User: A small three-helix minibinder of 64 residues sits on the SiaC family regulatory phosphoprotein domain-containing protein from Crocinitomicaceae bacterium. What does the surface it covers look like? These are the two chains.
Target sequence: MENLSIENTKSTPKVIGNTESCSLIMSGNLFPENSIIFFKPIYNWITELSKNRDQFELEFELNYISSSSVIQILKAMQLVEELYPTEKIKFKWKYEVDDEDIQKLGEEFEKLTKSSMDLIEVDC
Starting binder sequence: SSEEREEEAVRRLEEAMEEAVEEAKRRGISIAEQAAEAYEALKREGLLTIDPTVLLRVLRRVQR

This is the structural model for those sequences.
């Protein structure tokens, strides 16, 4: 299977899925007009990778997140937990120190997941 | 007041998500899938600007 590469736009993030490192990184702004449609290729990629790999790292470095996209992020995390062994999953949530809203979202996601999550403060 | 509007929006959200759980069971699809569609419908009605953190807490409660 191939790597996943989605170019960023003003309202949608860059997405890089790497089959060798078993990782997906989403960075930028996340307020697409239709969050369900935007996430569909991401879910398909995560699912397809799980057929041959048993570890996964999911990383977010987002500047802005619409409420509908929050549901899709949760669905992505739950999908990963459904398909991969809990002990081989890593979630990474990056936030700038002055972005209290993004930090709080990461803290809520940590409460909702069973797998290891790193809440990572980045340079501001 | 804005506090009363926010409380009402949260109640409407909770009700819609609870209905989404029941509808997902009837359709045999995932709760998260039905919930996402239900939330988009509320947005189209123009009724909700919900704090994303509050939304996550509601979704956690209804997915038990």
């Amino acid at each position: 299977m191939e790597n996943l590469s989605i170019e960023n736009t003003k309202s949608t993030p860059k997405v890089i899925g790497n089959t060798e490192s078993c990782s997906l990184i989403m960075s930028g702004n996340l307020f697409p007009e239709n969050s369900i449609i935007f996430f569909k290729p991401i879910y398909n990629w995560i699912t397809e990778l799980s057929k041959n790999r048993d570890q996964f790292e999911l990383e977010f470095e987002l500047n802005y997140i619409s409420s509908s996209s929050v549901i899709q992020i949760l669905k992505a995390m739950q999908l990963v937990e459904e398909l991969y062994p809990t002990e081989k999953i890593k979630f990474k949530w990056k936030y700038e120190v002055d972005d209290e809203d993004i930090q709080k979202l990461g803290e809520e996601f940590e409460k909702l997941t069973k797998s290891s999550m790193d809440l990572i403060e980045v340079d501001c | 007041s804005s506090e009363e509007r926010e409380e009402e929006a949260v109640r409407r959200l909770e009700e819609a998500m609870e209905e989404a759980v029941e509808e997902a069971k009837r359709r045999g699809i995932s709760i998260a899938e039905q919930a996402a569609e239900a939330y988009e419908a509320l947005k189209r009605e123009g009724l909700l600007t919900i704090d994303p953190t509050v939304l996550l807490r509601v979704l956690r409660r209804v997915q038990r």

Model: It is mostly helical, formed by target residues between Ser67 and Gln78 and between Lys104 and Leu112. Ile71, Leu74, Leu105, Phe109 and Leu112 give it a greasy character, while Lys75 and Glu108 add charge. In the starting model, binder helix 2 lays Ala32 against Lys75 and Tyr39 over Ser67, Ser68 and Ile71. The backbone of Ile50, in the loop before helix 3, hydrogen-bonds to Ser67. Helix 3 adds Pro52, Thr53, Leu55, Leu56, Arg57 and Arg60, with Arg57 forming a salt bridge to Glu108. Every structure and every binding effect discussed here is computed, not measured.

User: How is Gln63Glu, on helix 3, predicted to alter the way the binder recognises the target?

Model: Recognition is predicted to worsen relative to the parent sequence, which stays in place. Gln63 makes only slight contact with the target's Leu74 and Gln78, and with Glu63 the model no longer places the interface reliably. A likely reason is that the substitution brings in a negative charge where neither of those neighbours offers a positive partner.

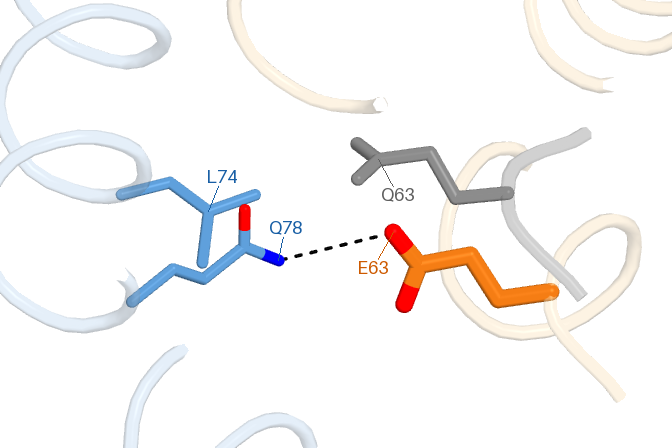
Close-up of Gln63Glu, with the old side chain in gray, the new one in orange and target residues Leu74 and Gln78 in blue. In every panel, a dashed line is a polar contact in that particular model; only those that persist from model to model count as bonds in the text.

User: Could I trouble you to assess whether Lys43Ser, on helix 2, is expected to make a better or a worse binder?

Model: A worse binder, by prediction, so the parent sequence is kept. Lys43 lightly brushes the target's Ser68, and the serine variant has no dependable interface in the model. Serine is much shorter and uncharged, so it probably cannot replace even that modest contact.

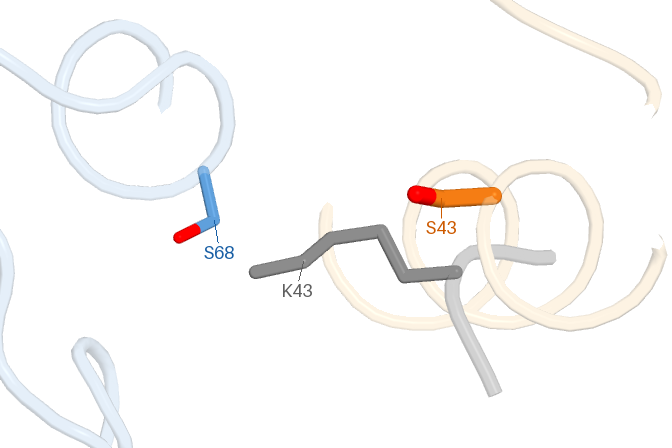
Close-up of Lys43Ser beside target residue Ser68.

User: Does the Glu40Asp variant retain less predicted affinity for the target than the parent sequence?

Model: Yes, it is predicted to retain far less, and the parent sequence carries on unchanged. Glu40, on helix 2, grazes the target's Ser35, Ile36 and Ser68; with Asp40 the modelled arrangement becomes uncertain. Aspartate keeps the negative charge but is shorter, so side-chain length appears to matter. Such light contacts do not fully explain so large a drop.

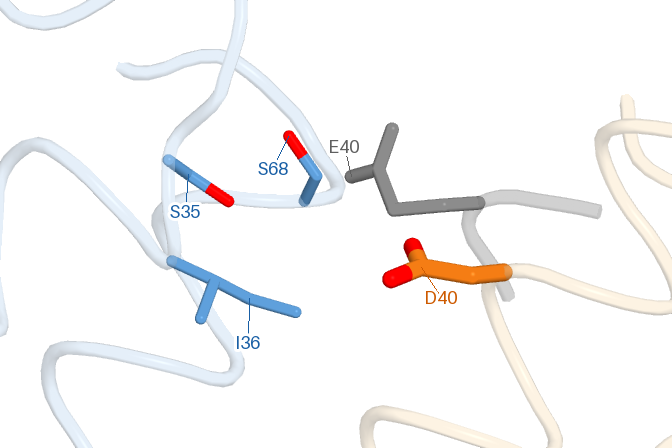
Close-up of Glu40Asp near target residues Ser35, Ile36 and Ser68.

User: What is the expected binding outcome of Arg60Lys, near the end of helix 3?

Model: Probably much diminished binding, so Arg60 stays. In the parent sequence it lies against the target's Leu112, whereas no trustworthy contact can be assigned to Lys60. Both side chains are positive, so the loss is unlikely to be about charge alone. Arginine's larger end group may simply cover Leu112 better.

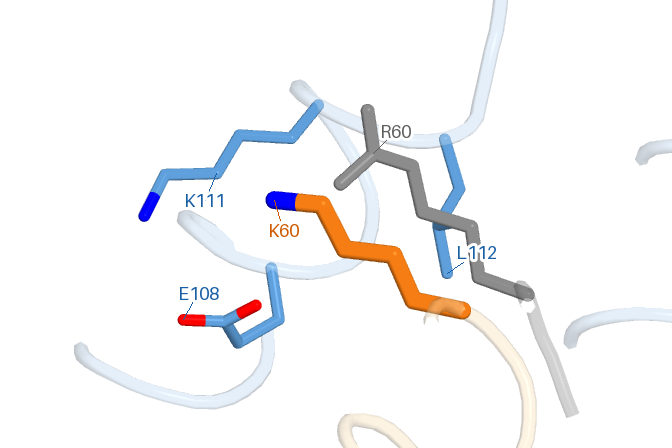
Close-up of Arg60Lys with target residues Glu108, Lys111 and Leu112.

User: Back at position 40, summarise the predicted binding consequence of the Glu40Gln variant for the target.

Model: Greatly reduced binding is predicted, and Glu40 remains. The starting contacts are the same light ones, to the target's Ser35, Ile36 and Ser68, and the glutamine version again lacks a convincing modelled interface. Glutamine is close to glutamate in size but neutral, which suggests that the negative charge matters as well as the length.

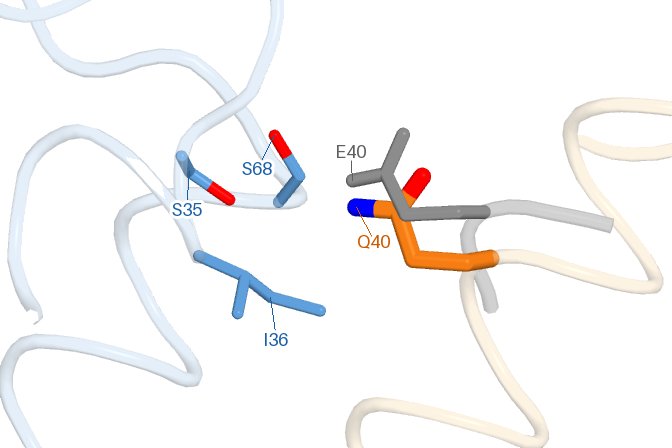
Close-up of Glu40Gln near target residues Ser35, Ile36 and Ser68.

User: Is this binder predicted to be a worse binder after Glu40Thr than the parent sequence is?

Model: Yes, it is predicted to bind far worse, so the parent sequence still stands. Thr40 gives no firm replacement for glutamate's slight contacts with the target's Ser35, Ile36 and Ser68. Threonine is both shorter and uncharged, which fits the inference that this position needs glutamate's length and charge together.

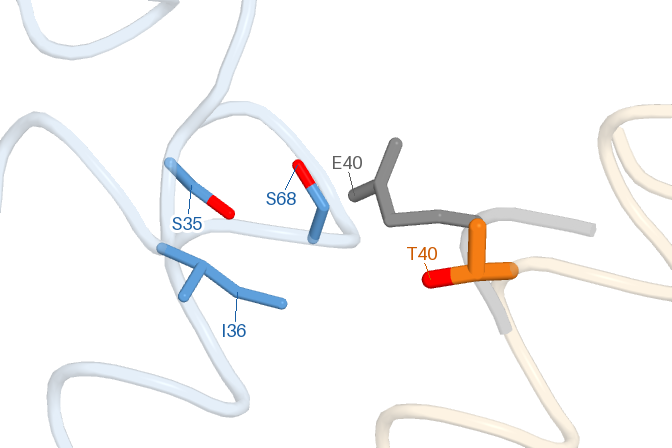
Close-up of Glu40Thr near target residues Ser35, Ile36 and Ser68.

User: How is Asp51Lys, in the loop leading into helix 3, predicted to alter the way the binder recognises the target?

Model: Recognition is predicted to improve, so Lys51 is carried forward into a new parent sequence. The residue's own contact hardly changes: both aspartate and lysine only skim the target's Ser67. The gains appear elsewhere, where the binder's Glu33 now forms a salt bridge with the target's Lys75, and Thr53 rests on Lys104 and Leu105. Reversing the charge may favour this arrangement, but the contacts do not show how.

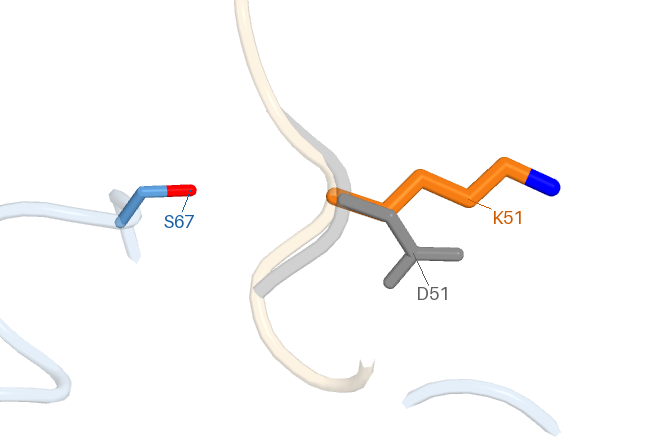
Close-up of Asp51Lys beside target residue Ser67.

User: With Lys51 in place, is Lys51Arg expected to make a better or a worse binder?

Model: Neither; it is predicted to stay comparable, and the parent sequence keeps Lys51. Arg51 touches Ser67 as lightly as lysine does. Since the two differ in shape but share a positive charge, the charge is probably the feature that counts here.

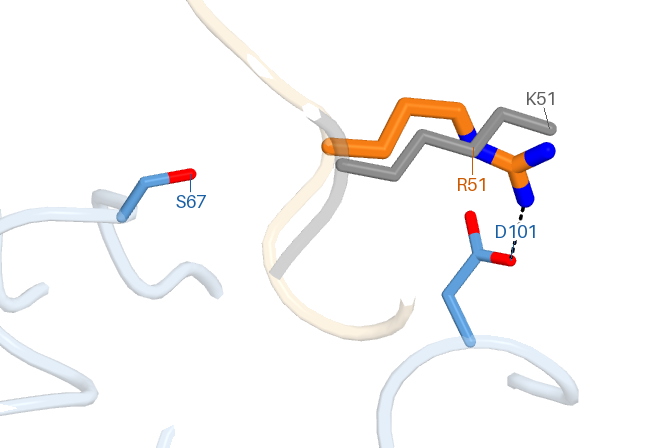
Close-up of Lys51Arg with target residues Ser67 and Asp101.

User: Does the Ser30Leu variant, changed in the loop before helix 2, retain less predicted affinity for the target than the parent sequence?

Model: No, it is predicted to hold far more, and Leu30 joins Lys51 in the parent sequence. Ser30 has only a faint contact with the target's Lys75, while Leu30 settles against Gln78 and Leu79. The backbone of the binder's Ala32 also gains a hydrogen bond to Gln78. The likely reason is that a larger, greasy side chain covers surface that small, polar serine leaves open.

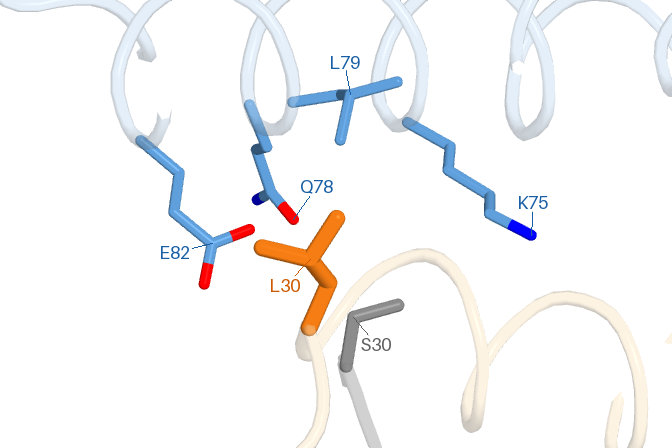
Close-up of Ser30Leu with target residues Lys75, Gln78, Leu79 and Glu82.

User: What is the expected binding outcome of Glu33Asp, on helix 2?

Model: Probably diminished binding, so Glu33 is retained. Asp33 still lies against the target's Lys75 and forms a salt bridge with it, so a missing charge pair cannot be the explanation. What disappears is the contact between the binder's Ala36 and the target's Ile71. Aspartate's shorter reach may draw the helix into a slightly less favourable position.

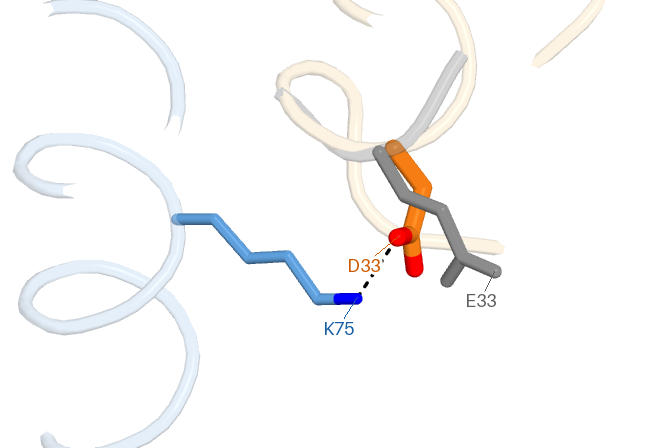
Close-up of Glu33Asp beside target residue Lys75.

User: Summarise the predicted binding consequence of the Ala32Arg variant, also on helix 2.

Model: Greatly reduced binding is predicted, and Ala32 stays. The alanine sits snugly against the target's Leu74 and Lys75, with its backbone hydrogen-bonded to Gln78. None of this can be relied on in the arginine model. Arginine is far bulkier and brings a positive charge towards Lys75, which is also positive, so crowding and repulsion are both plausible.

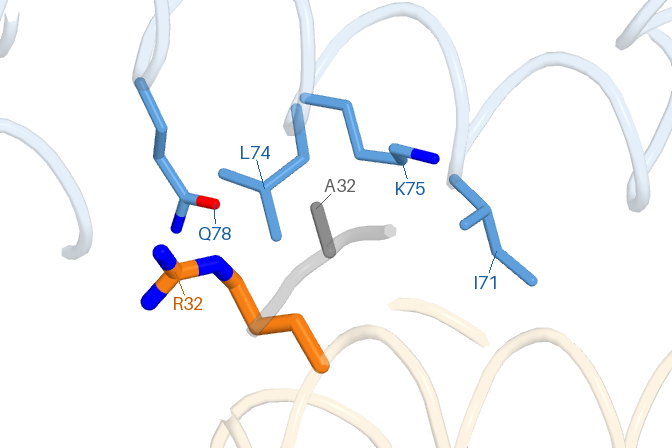
Close-up of Ala32Arg with target residues Ile71, Leu74, Lys75 and Gln78.

User: Is this binder predicted to be a worse binder after Ala35Arg than the parent sequence is?

Model: Yes, it is predicted to bind far worse, and Ala35 is kept. Both alanine and arginine have a marginal contact with the target's Ile71, so the local picture barely shifts. The losses lie further off: the binder's Leu30 no longer rests on Gln78, nor Arg57 on Glu108. A long, charged side chain beside greasy Ile71 may disturb how the whole binder settles.

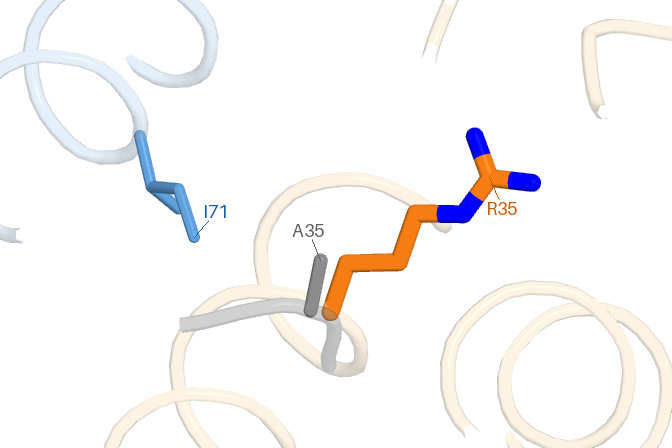
Close-up of Ala35Arg beside target residue Ile71.

User: How is Leu55Tyr, on helix 3, predicted to alter the way the binder recognises the target?

Model: Recognition is predicted to worsen greatly, so the parent sequence is unchanged. Leu55 nestles against the target's Ser67 and Ile71, and replacing it with tyrosine leaves the model without a settled interface. Tyrosine is larger and carries a polar hydroxyl, so it probably fits poorly in a space that suits leucine.

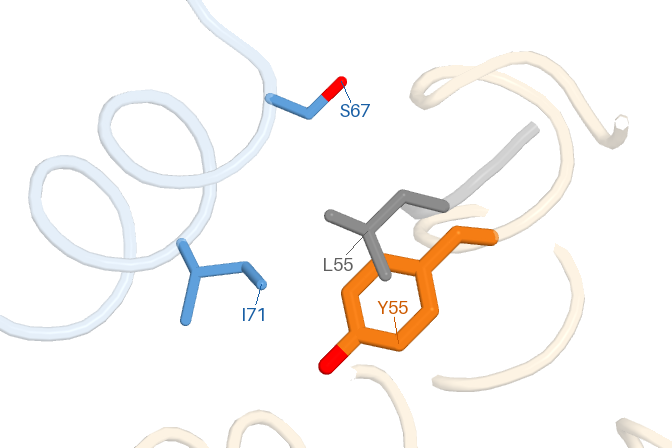
Close-up of Leu55Tyr with target residues Ser67 and Ile71.

User: Is Pro52Glu, at the start of helix 3, expected to make a better or a worse binder?

Model: A far worse binder, by prediction, so Pro52 remains. The proline presses against the target's Ser67, Val70 and Leu105, contacts that have no reliable counterpart in the glutamate model. The substitution gives up proline's compact, rigid ring and puts a negative charge near two greasy residues, and either change could plausibly hurt.

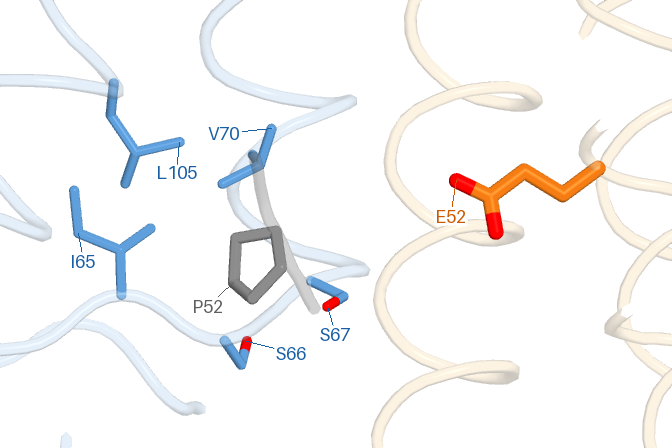
Close-up of Pro52Glu, with the variant laid onto the earlier design's pose, near target residues Ile65, Ser66, Ser67, Val70 and Leu105.

User: Does the Leu56Phe variant retain less predicted affinity for the target than the parent sequence?

Model: Yes, it is predicted to retain far less, and Leu56 stays. This helix 3 leucine is among the best-buried contacts, meeting the target's Val70, Leu105, Glu108, Phe109 and Leu112. The phenylalanine version has no well-defined interface. Both side chains are greasy, so size and shape are the likelier problem: a bulky aromatic ring may not fit among so many neighbours.

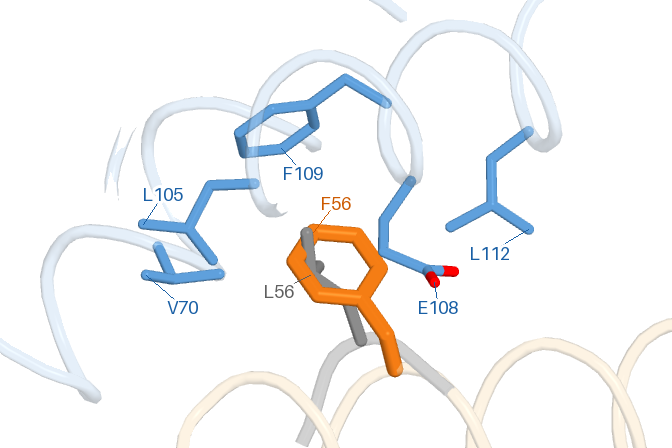
Close-up of Leu56Phe with target residues Val70, Leu105, Glu108, Phe109 and Leu112.

User: What is the expected binding outcome of Pro52Leu, which keeps position 52 greasy?

Model: Probably much diminished binding, so Pro52 is kept again. Leucine is uncharged and greasy, yet the model still cannot firmly recover the contacts with the target's Ser67, Val70 and Leu105. Greasiness alone therefore seems insufficient, and proline's compact, rigid shape is the more likely requirement.

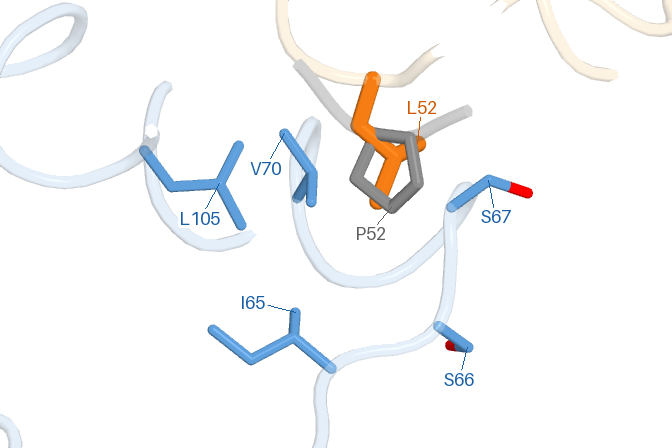
Close-up of Pro52Leu near target residues Ile65, Ser66, Ser67, Val70 and Leu105.

User: Summarise the predicted binding consequence of the Leu48Gln variant, changed in the loop between helices 2 and 3.

Model: Enhanced binding is predicted, and Gln48 is carried forward with Lys51 and Leu30. Neither leucine nor glutamine has a lasting contact with the target, so the interface does not explain the gain. Glutamine may suit a loop exposed to water better than greasy leucine does, but that is only a guess.

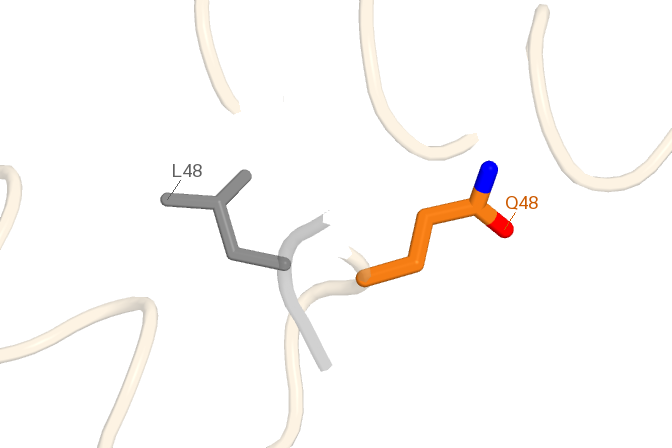
Close-up of Leu48Gln, with no target residue close enough to be drawn.

User: Which sequence is the overall best, and how does it compare with the start?

Model: The best is the one combining Asp51Lys, Ser30Leu and Leu48Gln, and it is predicted to bind far better than the starting design.
Final binder sequence: SSEEREEEAVRRLEEAMEEAVEEAKRRGILIAEQAAEAYEALKREGLQTIKPTVLLRVLRRVQR

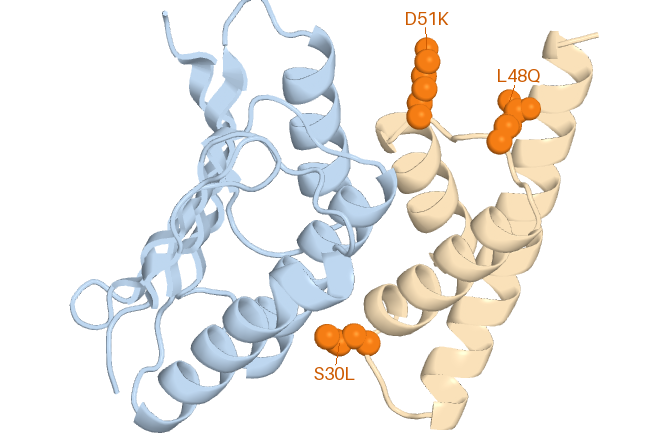
The whole final complex, with the target in pale blue, the binder in pale orange and the side chains that differ from the start as orange spheres.

User: What, then, does this target want from a binder?

Model: The predictions favor a closely fitted, greasy core on helix 3. Leu55 sits over the target's Ser67 and Ile71, and Leu56 fills the space around Val70, Glu108, Phe109 and Leu112. Both positions favor leucine over the one aromatic residue tried at each. Pro52 should stay proline, since neither a charged nor a greasy replacement holds up. At position 60, arginine is favored over lysine against Leu112, even with the target's Lys111 close by.

Helix 2 needs small residues where it runs close to the target. Ala32 and Ala35 both fare badly as arginine, though other replacements are untested. Glu33 pairs with the target's Lys75, and shortening it to aspartate costs predicted binding even though the salt bridge survives. Glu40 appears to need both its length and its charge, although its light contacts leave the reason uncertain.

At the edges, a greasy side chain at position 30 is worth having, because Leu30 reaches the target's Gln78 and Leu79. Position 51 favors a positive charge, with lysine and arginine about equal. Gln48 helps in the predictions without touching the target, so it is weak evidence about the surface itself. Lys43 and Gln63 are better left alone than changed to serine and glutamate.

Tyr39, Ile50 and Arg57 keep their contacts from start to finish: Tyr39 with Ser67, Ser68 and Ile71, the Ile50 backbone with Ser67, and Arg57 with Glu108. No substitution tests them directly, so preserving them is a sensible precaution, not a demonstrated need. Above all, the predictions warn against adding bulk or charge where the binder already fits closely.